# Side-chain choices in an antibody Fv against a bacterial dUTPase

The target was deoxyuridine 5'-triphosphate nucleotidohydrolase from Geobacter metallireducens.

Target sequence: MERCVVKVRRVRGGDQNLPCYMTVHAAGMDLCADLVDDLVLNPGERKLVPTGLAIALPDGFEAQIRPRSGLALKHGIALVNSPGTIDPDYRGEIGVILINHGSEPFVVRRGERIAQMVFAPFARAELVEVDELDETARGEGGFGHTGR

Starting Fv, numbered sequentially along each chain: VH: EVQLVESGGGLVQPGGSLRLSCAASGFTFSDYLMNWVRQAPGKGLEWVGEIYSDLMGGTTHYAESVKGRFTISRDDSKNSLYLQMNSLKTEDTAVYYCARSKPKGNGIAFYTDGLDPWGQGTTVTVSS VL: DIVMTQTPLSLSVTPGQPASISCKSSQSLEVSKGKDALNWVLQKPGQSPQRLIYESSNRDSGVPDRFSGSGSGTDFTLKISRVEAEDVGVYYCMQSLYLPTFGQGTKLEIK

Folding the sequences together gives this model.
């Protein structure tokens, strides 16, 4: 399996564990809140939660910031800008915009796992305008339909 | 029209405490990070610390030289920033400025656009 | 912390002549291509600091066009095309990528 080397920096120092894959099958790493004090997210509120981390991706790779399924299911916590894309040449601190779609206040604790970060190769598209598109050959399970 | 006005400076003995205030006007205070910067007599500028907006969790960060002794707080209903200074040392003698910074970025990764504006400063003198 | 180093620390200029101040950072300040978190601040005698340039090359409102910022990565320059008497003061570079840090300052004087 080819590895994507990603440089990571703690933007304020500190001793939080760096993200890691929680299982051998995990597609993403958990990001943790870099907070001094716990943060309350009332129903309908959104807040940017800093992670204290910045990354440098190799060319051709992106990072996407996605919700944690446990927070989404149990508490109705989502990310406002999901998926949040980090380009390979961006060096700003990663912040996560959480929103509470639940009916109860949610407390984001210092060091809590608030999102997941997924790394993926990406393609730069070159658009070529045509008069008509080719028919698809797939018998897809979605809403599409193949034919000629 | 954007203004920052510091107050609360004065003479204090080593080991003492002092609280500085910064009154803001002419902008939506709650949208911005706020900073304290100091300048010892005849010296350059030294960043002291910051406090994030409530939207960004209200987190504070400090220079190593003041960590554990200084506490930054804000009251957005009063458009006010505060610096509580405890266990003061003679090397804390300086003019203290408050300054505003704006978070920038693409909504997932951020930085700031420097410090603008600055207040007029308030003088803290720590001596026996 | 990101260390900011300015050269020269002192500069004496005849009015109407150009001036140039260098700022180097211990780490890249590039936020994204063409955008660096590097700022220039002027402190005139007896006054509080004021920002002149943000994001390496953007002049603040009211700053004369004789001031220009350039550079990227770790190397930055502030240029004054024709120094005027009102330009006297101490110029600081500062980074705002992470925890802010300042250069030592460059004192500009008129000969």
């Amino acid at each position: 399996m080819e590895r994507c080397v990603v440089k990571v920096r703690r933007v304020r120092g500190g001793d939080q564990n760096l993200p890691c894959y929680m299982t051998v099958h995990a597609a993403g790493m958990d990001l943790c809140a870099d907070l001094v004090d716990d943060l309350v997210l009332n129903p309908g509120e959104r807040k940017l939660v800093p992670t204290g981390l910045a990354i440098a991706l190799p060319d051709g790779f992106e990072a996407q910031i996605r919700p944690r399924s446990g927070l989404a299911l149990k508490h109705g916590i989502a990310l406002v800008n999901s998926p949040g894309t980090i380009d390979p040449d961006y060096r700003g601190e990663i912040g996560v915009i959480l929103i509470n779609h639940g009916s109860e206040p949610f407390v984001v604790r210092r060091g809590e796992r608030i999102a997941q970060m997924v790394f993926a190769p990406f393609a730069r598209a070159e658009l070529v305008e045509v008069d008509e598109l080719d028919e698809t050959a797939r018998g897809e399970g979605g809403f599409g339909h193949t034919g000629r | 029209e954007v203004q920052l006005v510091e107050s609360g400076g004065g003479l204090v003995q080593p080991g003492g405490s002092l609280r500085l205030s910064c009154a803001a006007s002419g902008f939506t205070f709650s949208d911005y990070l706020m900073n304290w910067v100091r300048q010892a007599p005849g010296k350059g500028l030294e960043w002291v610390g910051e406090i994030y907006s409530d939207l960004m969790g209200g987190t504070t960060h400090y220079a190593e030289s003041v960590k554990g002794r200084f506490t930054i707080s804000r009251d957005d209903s009063k458009n006010s920033l505060y610096l509580q200074m405890n266990s003061l040392k003679t090397e804390d003698t300086a003019v203290y400025y408050c300054a505003r910074s704006k978070p920038k970025g693409n909504g997932i990764a951020f930085y700031t656009d420097g410090l603008d504006p600055w207040g007029q400063g308030t003088t803290v003198t720590v001596s026996s | 912390d990101i260390v900011m180093t300015q050269t020269p620390l002192s500069l004496s200029v005849t009015p109407g002549q150009p001036a140039s101040i260098s700022c180097k950072s211990s780490q890249s300040l590039e936020v994204s291509k063409g955008k660096d978190a590097l700022n220039w601040v002027l402190q005139k005698p007896g006054q509080s600091p004021q920002r002149l340039i943000y994001e390496s090359s953007n002049r603040d409102s009211g700053v004369p066009d004789r001031f220009s910022g350039s550079g990227s990565g770790t190397d930055f320059t502030l240029k004054i095309s024709r120094v005027e008497a009102e330009d006297v003061g101490v110029y600081y570079c500062m980074q705002s990528l992470y925890l802010p840090t300042f250069g030592q300052g460059t004192k500009l004087e008129i000969k």

All structures and binding outcomes here were computed, and none was measured by experiment.

## Aromatic residues of CDR-H3 and CDR-L3

Design 1 made the edit heavy F110N in the starting Fv, which served as the template. Phe110, in CDR-H3, had rested against target Leu48, Glu93 and Gly95, with a main-chain hydrogen bond to Glu93. In prediction, the F110N variant looked like a far worse binder than the template. No reliable bound arrangement emerged, so the contacts of Asn110 were unknown. A small polar amide probably could not replace the broad ring lying across these target strands.

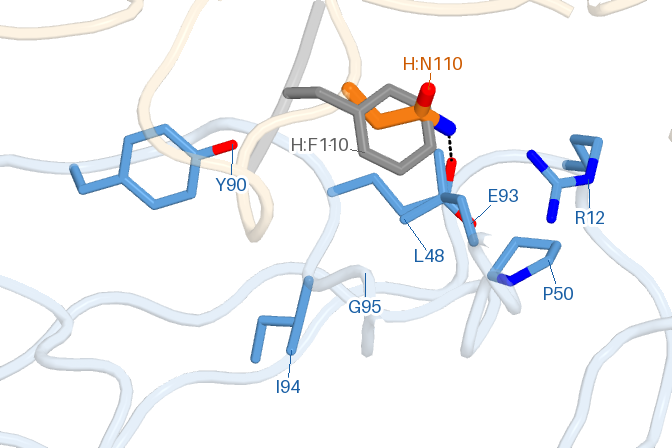
Heavy F110N is shown near target Leu48, Glu93 and Gly95, with the old side chain gray, the new one orange and target residues blue. Dashes in these pictures mark polar contacts in a single prediction; the description keeps to bonds found in a majority of the models.

Design 2 carried light Y98M, in CDR-L3. Tyr98 had touched target Arg9, Val11 and Ala54 and hydrogen-bonded to the backbone of Arg91. Compared with the template, Y98M produced looser predicted binding. The modelled complex was too uncertain to locate the methionine. This side chain is hydrophobic but has neither a flat ring nor a hydroxyl, and the loss of either may have mattered.

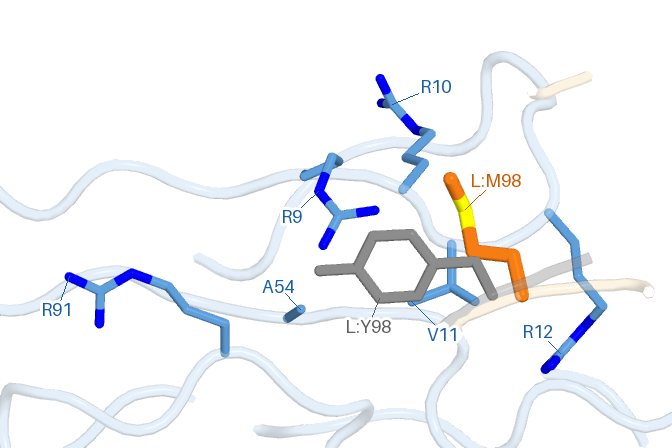
Light Y98M is shown with target Arg9, Val11, Ala54 and Arg91.

## CDR-H2 along the target's Leu48 strand

Design 3 introduced heavy L55F. Leu55 had leaned on target Arg46 while its backbone hydrogen-bonded to that of Leu48. Carrying L55F, the modelled complex appeared more stable than the template, and this design became the new template. Phe55 kept both interactions and also reached the surfaces of target Lys47, Leu48 and Ile97. The larger ring probably covered nonpolar area that leucine had left exposed. Even arginine and lysine offer such area, along the hydrocarbon stems that bear their charges.

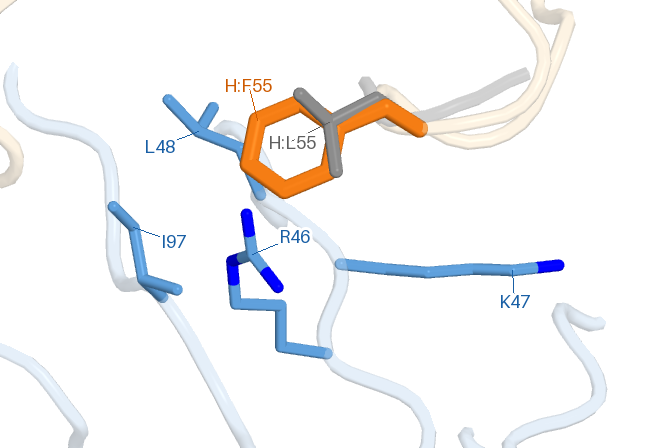
Heavy L55F is shown with target Arg46, Lys47, Leu48 and Ile97.

## CDR-H3 beside target Ile65

Design 4 tested heavy I108F. Ile108 had nestled among target Ile65, Gly84, Thr85 and Ile86, with a main-chain hydrogen bond to Gly95. The computed reading of I108F was a probable large loss in affinity. The phenylalanine could not be placed with confidence. One plausible explanation was that a long, rigid ring did not fit where the backbones of binder and target lay so close.

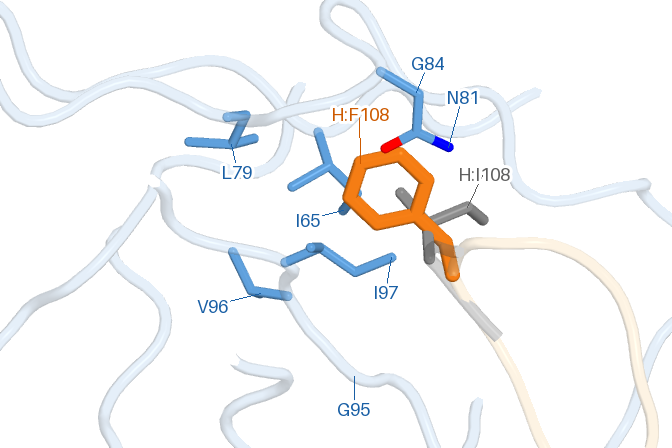
Heavy I108F is shown with target Ile65, Asn81, Gly84 and Gly95.

Design 5 replaced the same isoleucine through heavy I108Q. The change seemed to hurt predicted binding, though less than phenylalanine had. Gln108 retained contact with target Ile65 and Gly84 and the bond to Gly95. It also touched and hydrogen-bonded to Asn81, but no longer met Thr85 or Ile86. Elsewhere, heavy Tyr52 and Ala109 gained hydrogen bonds to target Glu93 and Tyr90 respectively, while heavy Phe55 lost target Ile97. The added bonds apparently did not repay the lost packing and the cost of removing an amide from water.

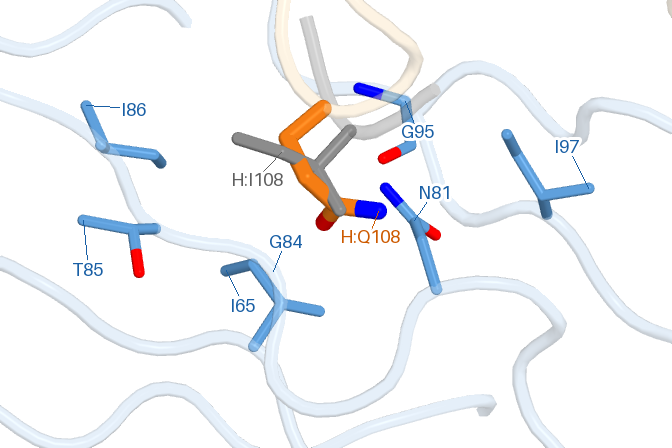
Heavy I108Q is shown with target Ile65, Asn81, Gly84 and Ile86.

## CDR-H2 over the target's Leu48 side chain

Design 6 made the edit heavy M56A. Met56 had lain against target Leu48 alone. The M56A variant looked, in prediction, like a much worse binder than the template. No dependable pose was obtained, but trimming the side chain to a methyl group presumably uncovered the leucine.

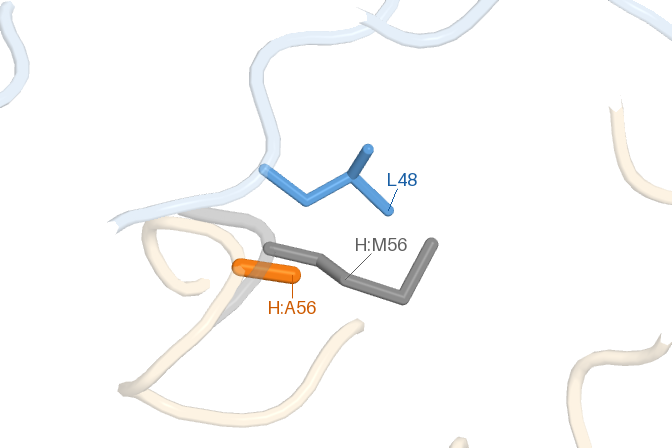
Heavy M56A is shown beside target Leu48.

Design 7 put a branched residue at the same Leu48 contact, through heavy M56V. Set against the template, this edit produced far looser predicted binding. Again the bound arrangement was uncertain. Hydrophobicity alone seemed insufficient, which suggested that the length and flexibility of methionine mattered.

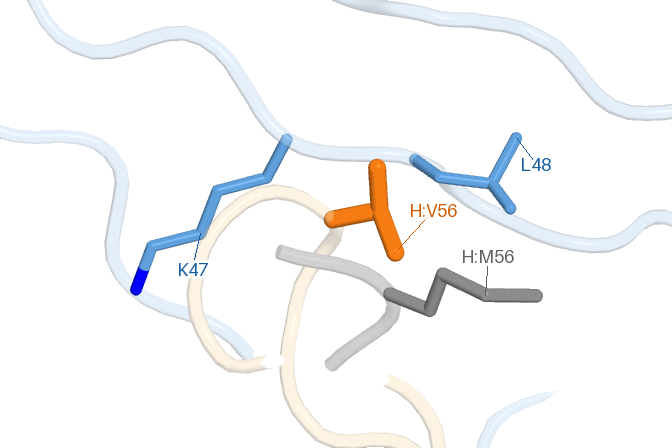
Heavy M56V is shown with target Lys47 and Leu48.

## CDR-H3 at the target's Tyr90 loop

Design 8 carried heavy A109V. In the template, Ala109 had touched only target Tyr90. With A109V, the complex was predicted to be more stable, and the edit joined L55F in the template. Val109 contacted target Ile86 and Gly92 as well as Tyr90. Its added methyl groups probably filled spare room without bringing a polar group into the interface.

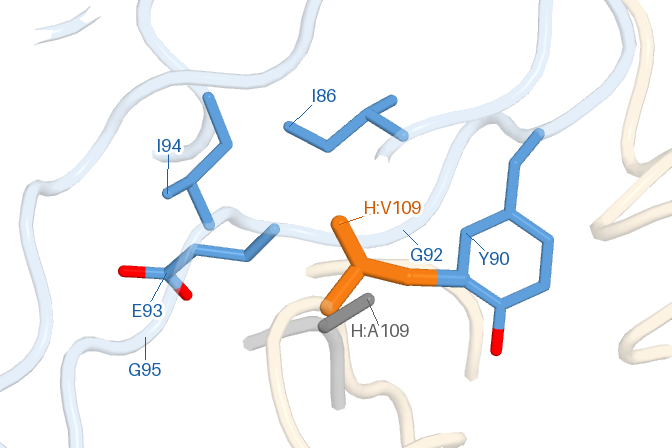
Heavy A109V is shown with target Ile86, Tyr90 and Gly92.

Design 9 combined heavy N106L and heavy I108H. Asn106 had rested on target Tyr90, while Ile108 had met target Ile65, Gly84 and Ile86 and bonded to the Gly95 backbone. The prediction for the pair was a likely loss in affinity. Leu106 stayed on Tyr90. His108 gave up Ile86 but kept the other interactions, spread over target Leu79, Asn81, Gly95, Val96 and Ile97, and hydrogen-bonded through its ring to the backbones of Asn81 and Gly95.

Wider contact therefore did not ensure a better design. Neither edit was tested alone, although a poor fit for a polar ring would have agreed with the other results at heavy position 108.

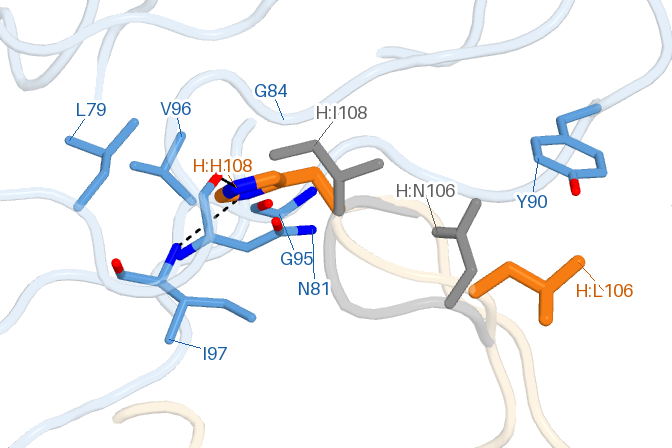
Heavy N106L and I108H are shown with target Asn81, Gly84, Tyr90 and Gly95.

## CDR-H2 near target Arg12 and Pro50

Design 10 paired heavy Y52W with heavy M56V. Tyr52 had hydrogen-bonded to target Arg12 and touched Pro50, and Met56 had covered target Leu48. Together the changes seemed to hurt computed binding, and neither was kept. Both new residues lay against Leu48, and Trp52 made neither of the tyrosine's contacts. Heavy Phe55 lost its packing against target Lys47 and Leu48, while heavy Asn106 gained a hydrogen bond to the backbone of target Thr85.

The loss was milder than with M56V alone, so tryptophan may have partly stood in for methionine. The templates differed, however, which left that inference tentative.

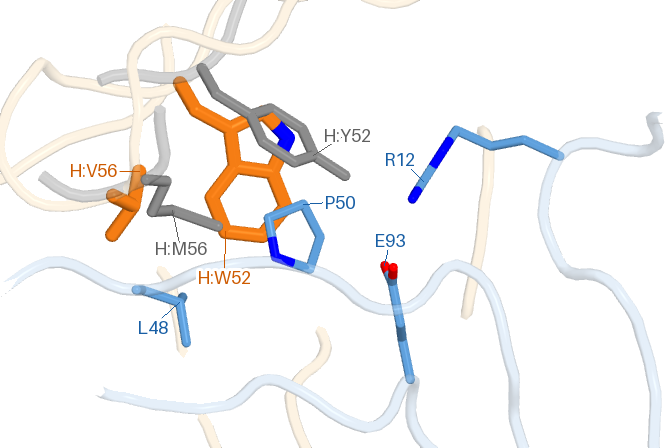
Heavy Y52W and M56V are shown with target Arg12, Leu48 and Pro50.

## Loops around target Asp89 and Arg91

Design 11 introduced light D36S, in CDR-L1. Asp36 had made no lasting contact with the target. The D36S variant looked like a better binder in the model and became the template. Ser36 made no lasting contact either, but other residues shifted. Heavy Asn106 gained a hydrogen bond from its backbone to target Asn81, heavy Phe110 reached target Pro50, and light Glu30 formed a main-chain bond with target Arg91. Meanwhile heavy Tyr52 lost its bond to target Arg12, and heavy Asn106 and Val109 left target Tyr90.

These contacts gave no clear explanation. Removing a charge may have let the neighbouring loops settle differently.

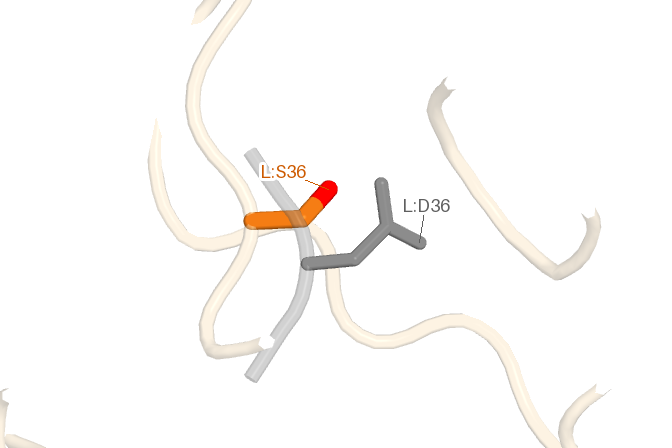
Light D36S is shown with no target residue near enough to be drawn.

Design 12 combined heavy P103L, in CDR-H3, with light E30V, in CDR-L1. Pro103 had lacked any steady target contact. Glu30 had bonded to the backbone of target Arg91 while holding its negative charge near target Asp89. Compared with the template, the pair produced tighter predicted binding, and both edits were carried forward. Leu103 only grazed target Leu48, whereas Val30 settled against Asp89 and preserved the backbone bond. Relief of repulsion between carboxylates was a reasonable explanation, but replacing a proline can also reshape a loop, so neither edit could be credited alone.

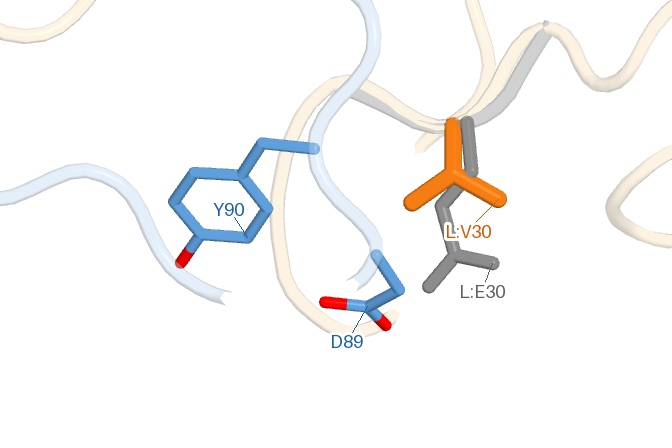
Light E30V is shown with target Asp89 and Tyr90.

Design 13 tested light Y98G. In this template, Tyr98 had touched target Arg9, Val11, Ala54 and Arg91 and hydrogen-bonded to the Arg91 backbone. Carrying Y98G, the modelled complex appeared less stable than the template. Gly98 merely brushed Val11, and light Val30 lost contact with target Asp89. Heavy Asn106 exchanged its bond to target Asn81 for one to Tyr90, which heavy Val109 also touched again. As with methionine, the likely cause was the loss of the tyrosine's ring packing and hydrogen bond.

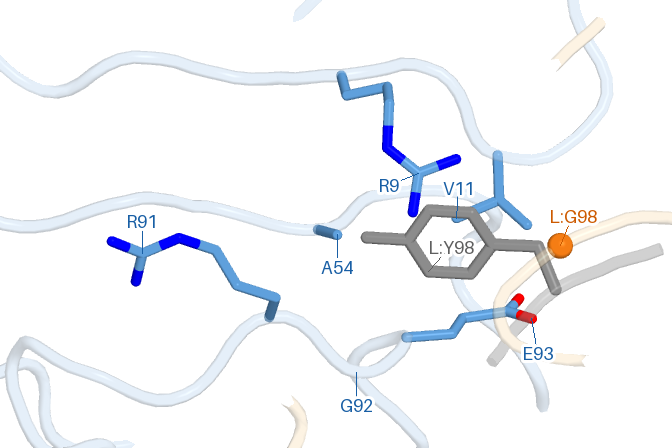
Light Y98G is shown with target Arg9, Val11, Ala54 and Arg91.

Design 14 made the edit light V30I. Val30 had lain against target Asp89, with a main-chain bond to Arg91. The computed reading was probably no real difference in affinity, so the template kept valine. Ile30 made the same contacts, suggesting that its extra carbon found little to cover.

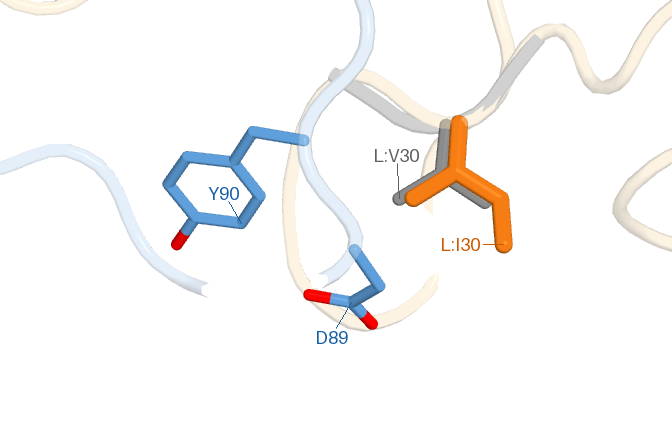
Light V30I is shown with target Asp89 and Tyr90.

## The interface as a whole

Design 12 ranked highest in the series and was predicted to bind far better than the starting Fv, with a confidently modelled interface. It carried heavy L55F, P103L and A109V together with light E30V and D36S.

Its sequence: VH: EVQLVESGGGLVQPGGSLRLSCAASGFTFSDYLMNWVRQAPGKGLEWVGEIYSDFMGGTTHYAESVKGRFTISRDDSKNSLYLQMNSLKTEDTAVYYCARSKLKGNGIVFYTDGLDPWGQGTTVTVSS VL: DIVMTQTPLSLSVTPGQPASISCKSSQSLVVSKGKSALNWVLQKPGQSPQRLIYESSNRDSGVPDRFSGSGSGTDFTLKISRVEAEDVGVYYCMQSLYLPTFGQGTKLEIK

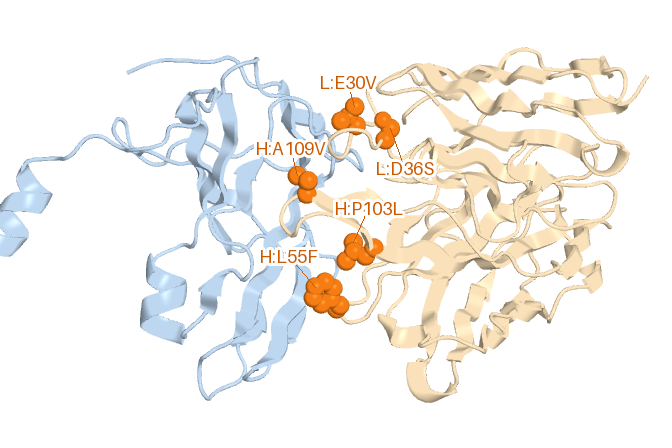
The whole final complex is shown with the target pale blue, the binder pale orange and the side chains that differ from the start as orange spheres.

The predictions favoured a binder that paired its backbone with target Leu48, Arg91, Glu93 and Gly95 and surrounded those bonds with well-fitted hydrophobic side chains. On the heavy chain, this meant aromatic rings at 55 and 110, a long, flexible methionine at 56, and branched aliphatic residues at 108 and 109. On the light chain, it meant tyrosine at 98, valine or isoleucine at 30, and serine over aspartate at 36, outside the direct contact surface. Polar links from heavy Asp54 to target Lys47, heavy His61 to target Arg12 and light Gln27 to target Arg9 were present at both start and finish, but went untested.

The predictions argued against shortening heavy Met56, removing the rings of heavy Phe110 or light Tyr98, and placing a ring or a polar group at heavy 108. More tentatively, they disfavoured a negative charge beside target Asp89. Added bulk was favoured where there seemed to be room for it, and extra contacts or hydrogen bonds did not by themselves improve predicted binding.